The target is a bacterial DUF86 domain-containing protein.

Target sequence: MSGAKNFVMLMRLHCEKVVSKVHGKTYADWVQDENLRDAVCMRLLSLAESIKKYLDVCPTLVETYPDIPWSEIVRFRDKVAHHCAGIDFDLVWQIVETDIPPLSRVIDELLTRENHSL

Starting nanobody, numbered sequentially like the target: QVQLQESGGGLVQAGGSLRLSCAASGGDGKLPVMAWFRQAPGKAREFAAGIIRVGNTTDYEDSVKGRFTISRDNAKNTMYLQMNSLKPEDTAVYYCAAVTHAWLPPWREEDRYKYWGKGTQVTVSS

This is the structural model for those sequences.
């Protein structure tokens, strides 16, 4: 599996896991469930790592999809120390609610492009 | 394209109070994080207070904690800073800042904020 395609497949996997973990959950559920918060946060860190690795090999991503805050996503990983220590979980919920859907759509497009790139 | 407009600055004696407002326009009205930064004469701009749209979570720089209260009215897309027990050290230009995404920890760093108001002067006389 090529490195670029592998990173896109990891990006999609992590997005899908975030969506499935929060499916049917409310903010009240989120506040009460530490295991859910930890699991989602760790998935977001893994997602950001996969994005960083893809950007390293395909830097034109930023120009192609300028509405996605790629540099901020990479900085999220860099600034959120070990195992989401010190993260504000209200921000994590905001990421899931508002930022994951448009990112997931872009990731689906990227995978289609990688499948057609020979 | 979010636009931010501060108001409520002015001159006040030490121990007095002011309430700053920041009205946001443009965009979809769902600004995940808004914050107040301030820049005293001759100093770098620094974080004063921040607020997250979800859960009403707030954060305060230590020197203002207990004296300043940040709030937001999501229906009006407006953030407020109630400043009580003002000290001459609070004299600064106060800036409203915002982002349209939540990928911003730690949220005290000014280079994380995309949108900025023009600032409003707060002067506290001794």

Every structure and binding outcome here comes from computation, and none has been measured.

## Variant 1

Would P32I/V54H/W103K/W107N bind the target more weakly than the starting design, or more strongly?

Result: Far more weakly, by prediction. No reliable complex emerges. The binder's W103 in CDR3 had nestled among target E72, I73, F76, I95, D99 and I100, a largely nonpolar site ill suited to lysine. With four replacements, though, none can be singled out.

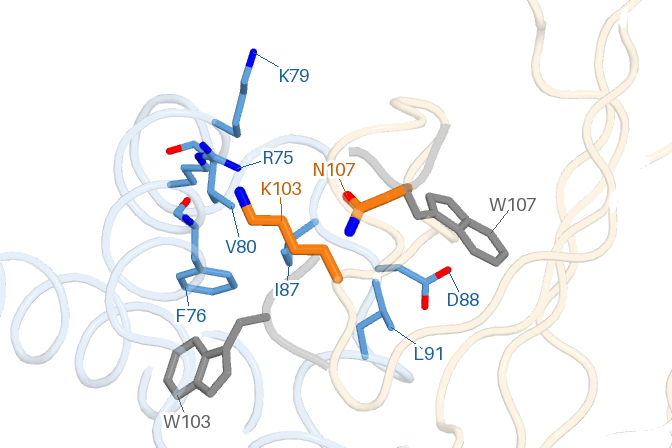
W103K and W107N overlaid on the earlier pose near target F76, D88 and L91, with old side chains gray, new ones orange and target residues blue. Dashes in these pictures mark polar contacts in a single prediction; the text goes by what most predictions agree on, which may be fewer bonds.

## Variant 2

In what direction, if any, would G55D/A102K/P105A/D111L move binding?

Result: Sharply downward, the prediction says. Again the binder finds no convincing placement. Its A102 had sat against target Q94 and I95, with a backbone hydrogen bond to D99. Lysine may be too long there, but the other replacements could contribute.

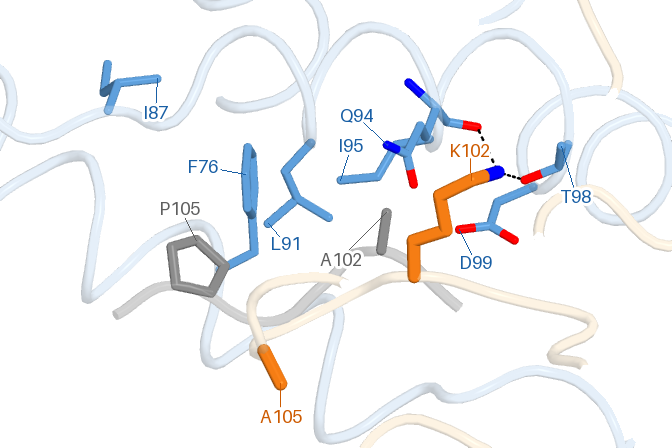
A102K and P105A near target F76, Q94, I95 and D99.

## Variant 3

I need a binder at least as good as the running best. Does R112D clear that bar?

Result: Yes, it is predicted to match it. In CDR3, aspartate replaces a like-charge encounter with target R75 by salt bridges to R75 and K79. The cost of shedding water may cancel that attraction. The starting design stays.

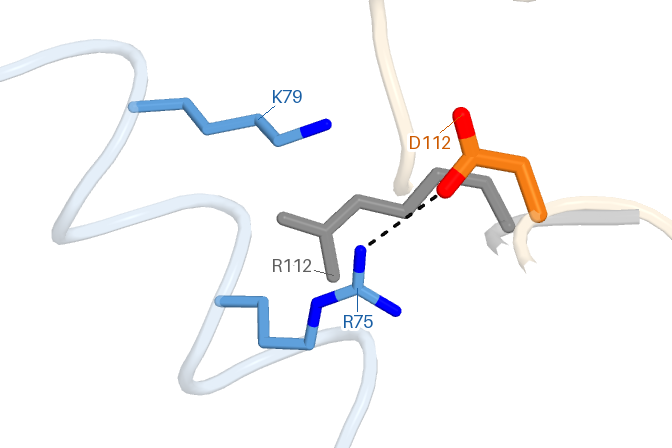
R112D beside target R75 and K79.

## Variant 4

How does W103N affect affinity for the target?

Result: Predicted affinity decreases greatly. This replacement alone leaves no credible complex. Small, polar asparagine presumably cannot cover target I73, F76, I95 and I100 as the tryptophan ring does, which points to the binder's W103 as an anchor.

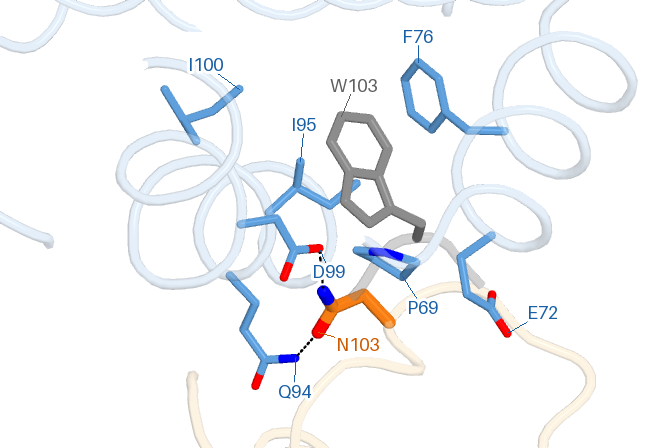
W103N near target E72, F76, I95 and I100.

## Variant 5

True or false: I52L/V54R/H101W/L104R binds less tightly than the running best.

Result: True, according to the prediction. In CDR2, residue 52 shifts from target L91 to D90, and R54 forms a salt bridge with target E97. The binder's W101 reaches target D67 and neighbors, while R104 meets target E72, which W103 no longer touches. These new contacts may disturb the anchor's fit.

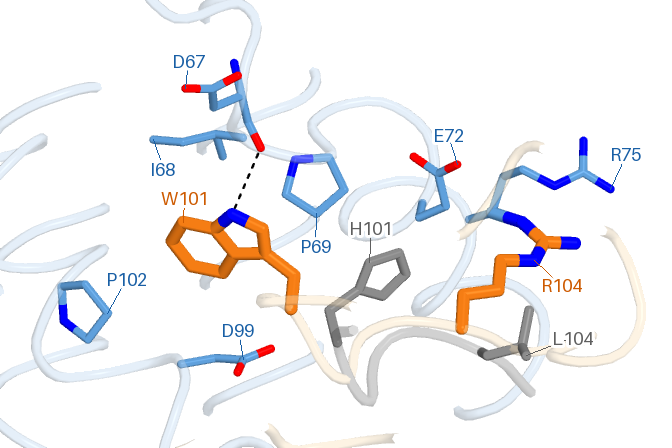
H101W and L104R near target D67, P69 and E72.

## Variant 6

Is R112Y likely to gain or lose affinity?

Result: Likely neither; modelled affinity holds. Tyrosine rests against target R75 as arginine did, without the repulsion. Positive, negative and neutral side chains fare alike, suggesting that this binder position contributes little.

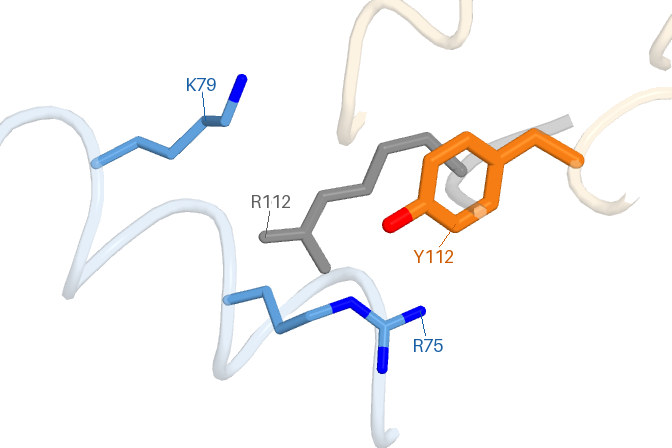
R112Y beside target R75 and K79.

## Variant 7

Would I52Y bind more weakly than the running best, or more strongly?

Result: Probably neither; the two are predicted to be roughly equal. Tyrosine keeps isoleucine's contact with target L91, reaches D90 and hydrogen bonds to D88. These additions bring no evident benefit, so the starting design remains.

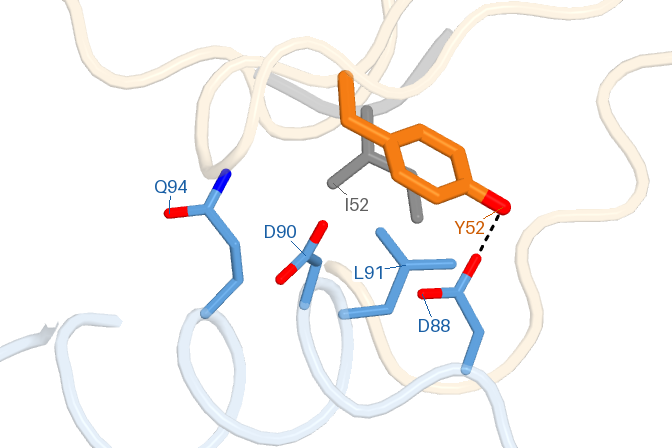
I52Y near target D88, D90 and L91.

## Variant 8

Which way, if any, would V54I/G55S/W103Q/E109I move binding?

Result: Steeply downward, as computed. No dependable pose remains. The binder's V54 had lain against target Y27, W93 and Q94, while G55 and E109 contributed little contact. Losing W103 to another polar residue is the likeliest cause, given W103N.

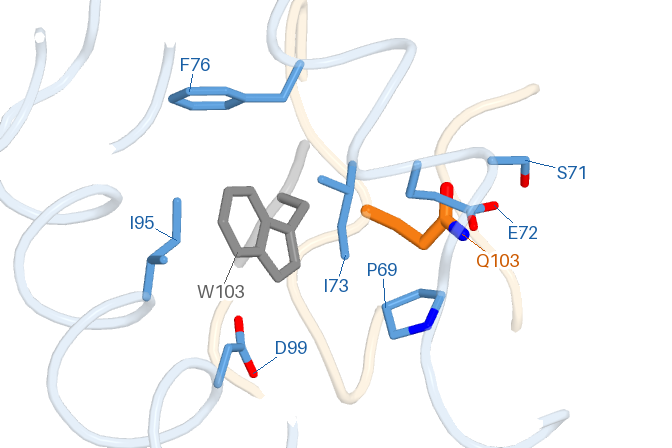
W103Q overlaid on the earlier pose near target I73, F76 and I95.

## Variant 9

Does L104I at least match the running best?

Result: Yes, and it is predicted to surpass it. Leucine had no consistent target contact, whereas isoleucine meets target L91. The binder's T57 also reaches target D88, and its E109 pairs with target R75. Branching near the backbone may settle CDR3 more favorably. This variant becomes the running best.

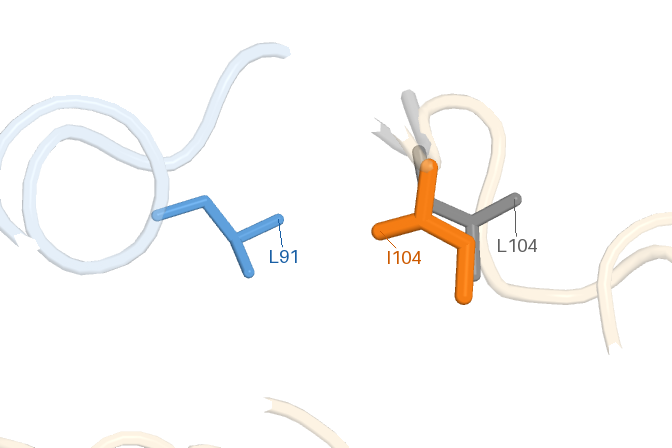
L104I beside target L91.

## Variant 10

What does P32Y/I52Y/V54R/H101Y do to affinity?

Result: Computed affinity falls a long way. In CDR1, Y32 adds contact with target L91, and in CDR2, R54 pairs with target E97. However, binder residues 52, 54 and 57 all lose target D90, and residue 101 trades target E72 for D99. Four larger side chains together may push the loops out of register.

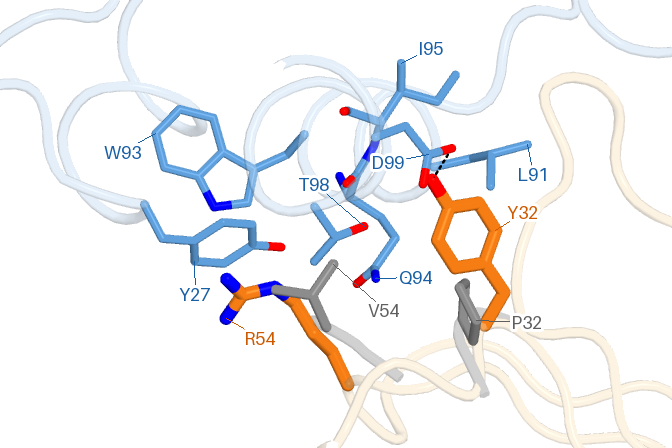
V54R and P32Y near target Y27, L91, W93 and Q94.

## Variant 11

True or false: W103F binds less tightly than the running best.

Result: True; it is predicted to bind far less tightly. Phenylalanine keeps most of tryptophan's partners and gains a backbone hydrogen bond to target D99, but misses I100. The binder's I104 also loses target L91, and I52 and T57 lose target D88. Aromatic character alone seems insufficient; the site apparently needs the larger ring.

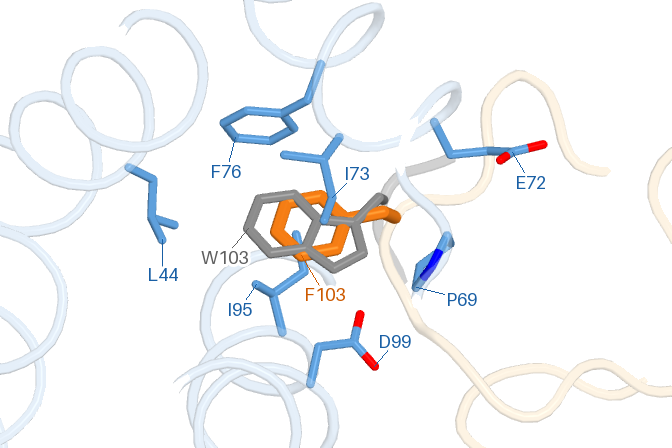
W103F among target E72, I73, F76 and I95.

## Variant 12

Should P105I gain or lose affinity?

Result: It is expected to gain. Proline in CDR3 lay against target F76 and L91. Isoleucine touches target F76, K79 and I87, and its backbone hydrogen bonds to target R75. A branched nonpolar side chain plausibly suits this patch, including lysine's hydrocarbon stem. P105I joins L104I in the running best.

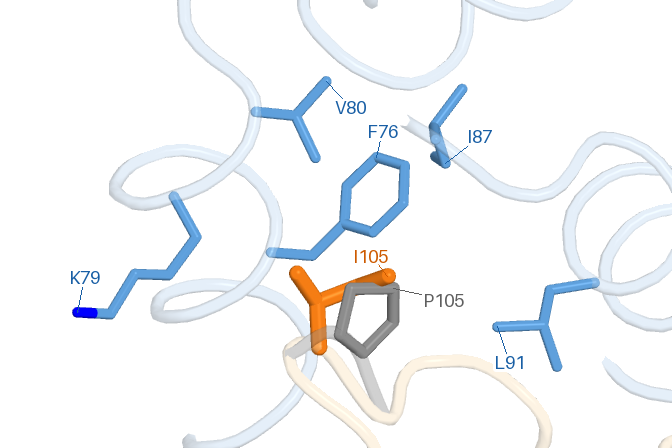
P105I near target F76, K79 and I87.

## Variant 13

Would W107V bind more weakly than the running best, or more strongly?

Result: More weakly, in the prediction. By now this CDR3 tryptophan hydrogen bonds to target D88 and leans on L91. Valine cannot make that bond and only grazes L91, which the binder's A102 also loses. New contacts elsewhere apparently fail to compensate.

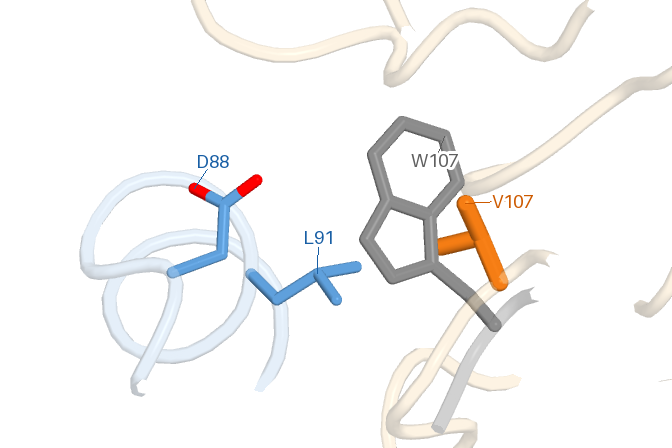
W107V beside target D88 and L91.

## Variant 14

In what direction, if any, would I52H/A102K/W103R/I105Y move binding?

Result: Far downward, by computation. No trustworthy arrangement appears. The old side chains all supplied nonpolar contact with target residues such as F76, L91 and I95. Arginine at the anchor position is a strong suspect, although this variant cannot isolate it.

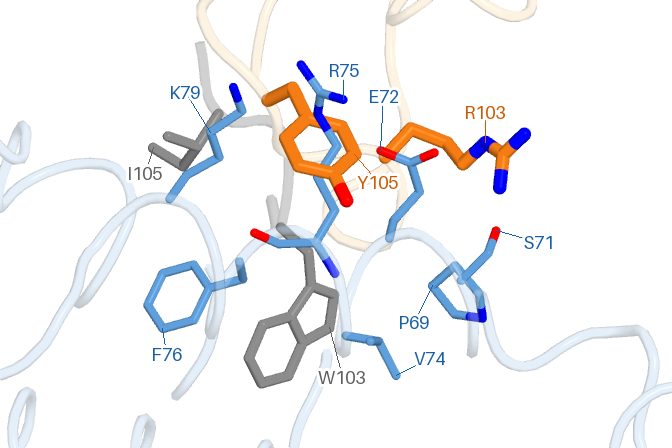
I105Y and W103R overlaid on the earlier pose near target E72, R75, F76 and K79.

## Variant 15

Is T100S at least as good as the running best?

Result: Yes, the prediction puts them level. Both threonine and serine at this CDR3 position merely brush target D99, so the missing methyl group probably matters little. The running best keeps T100.

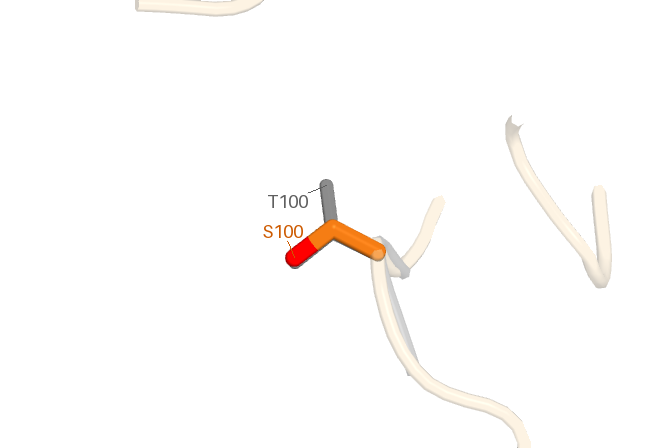
T100S, with no target residue close enough to be drawn.

## Variant 16

What effect does I52V/T57S/I105V/P106V have on affinity?

Result: Predicted affinity increases. The binder's T57 had hydrogen bonded to target D90; S57 bonds to D88 and D90, and neighboring N56 adds a backbone bond to D90. V52 retains target D90 and L91, V105 retains target F76 and K79, and V106 loosens contact with K79. Smaller side chains may let CDR2 sit closer, but credit belongs to the set. All four enter the running best.

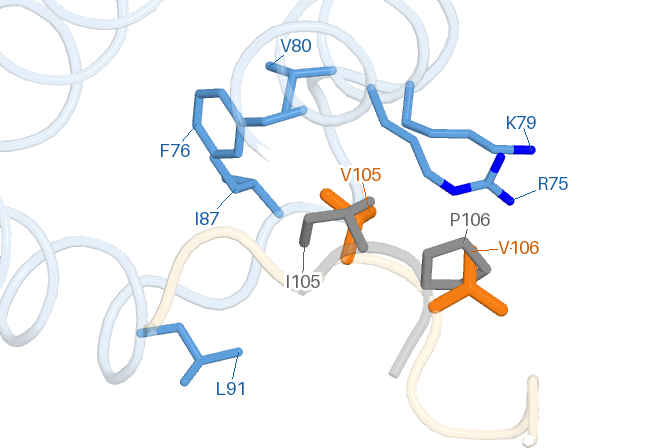
I105V and P106V near target F76, K79 and I87.

## Variant 17

True or false: S57G binds less tightly than the running best.

Result: True, as modelled. Glycine gives up serine's hydrogen bonds to target D88 and D90, and the binder's N56 loses its bond to D90 too. A hydroxyl here, which threonine also offers, probably helps hold CDR2 against these carboxylates.

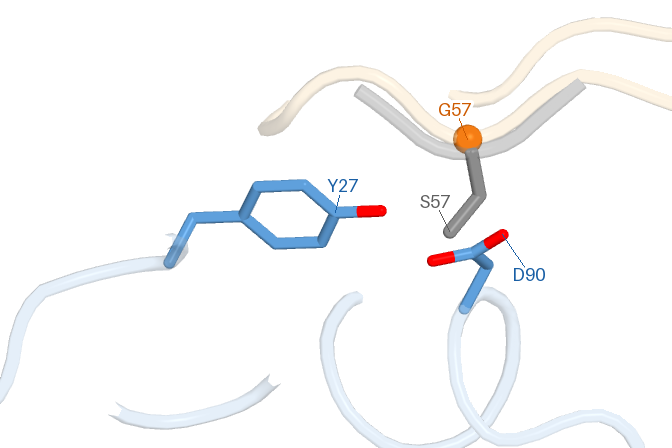
S57G near target Y27 and D90, with the old binder overlaid on the new pose.

## Variant 18

Is A102P likely to gain or lose affinity?

Result: Likely neither, by prediction. Proline keeps alanine's contacts with target Q94 and I95 but loses L91. Lacking an amide hydrogen, it touches target D99 without the backbone bond. Its rigidity may offset those losses. The running best keeps A102.

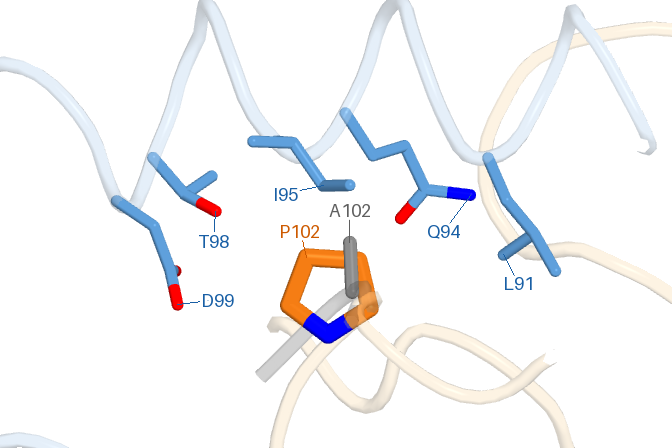
A102P near target Q94, I95 and D99.

## What the target wants

The overall best is variant 16, carrying I52V/T57S/L104I/P105V/P106V. It is predicted to bind far better than the starting design, with a confidently modelled interface.

Final sequence: QVQLQESGGGLVQAGGSLRLSCAASGGDGKLPVMAWFRQAPGKAREFAAGIVRVGNSTDYEDSVKGRFTISRDNAKNTMYLQMNSLKPEDTAVYYCAAVTHAWIVVWREEDRYKYWGKGTQVTVSS

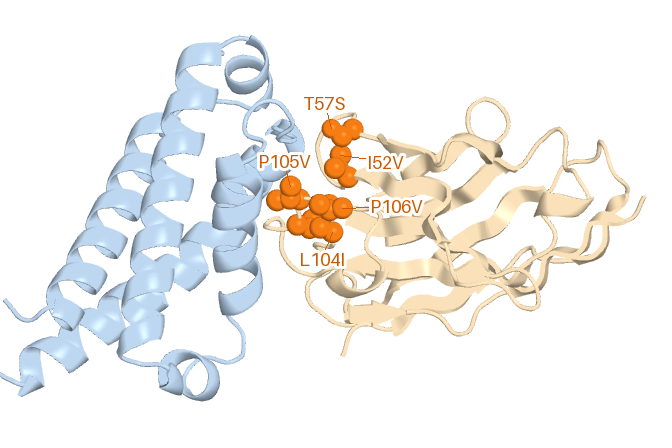
The final complex, with the target pale blue, the binder pale orange and side chains that differ from the start as orange spheres.

Above all, the predictions favor tryptophan at binder position 103, against the target's helical surface around I73, F76, I95 and I100. Around it, they favor a compact residue at 102, isoleucine at 104, a branched nonpolar side chain at 105 facing target F76 and K79, and tryptophan at 107 over target L91.

In CDR2, they favor a small hydroxyl-bearing residue at 57 for target D88 and D90. Valines at binder positions 52 and 54 serve well against target L91 and Y27, respectively, though 52 also tolerates larger residues. Binder positions 100 and 112 accept the alternatives tried.

The predictions argue against replacing the binder's W103, even with phenylalanine, shrinking W107, removing the hydroxyl at 57, or introducing several bulky or charged residues together. An extra salt bridge or hydrogen bond does not by itself ensure better predicted binding.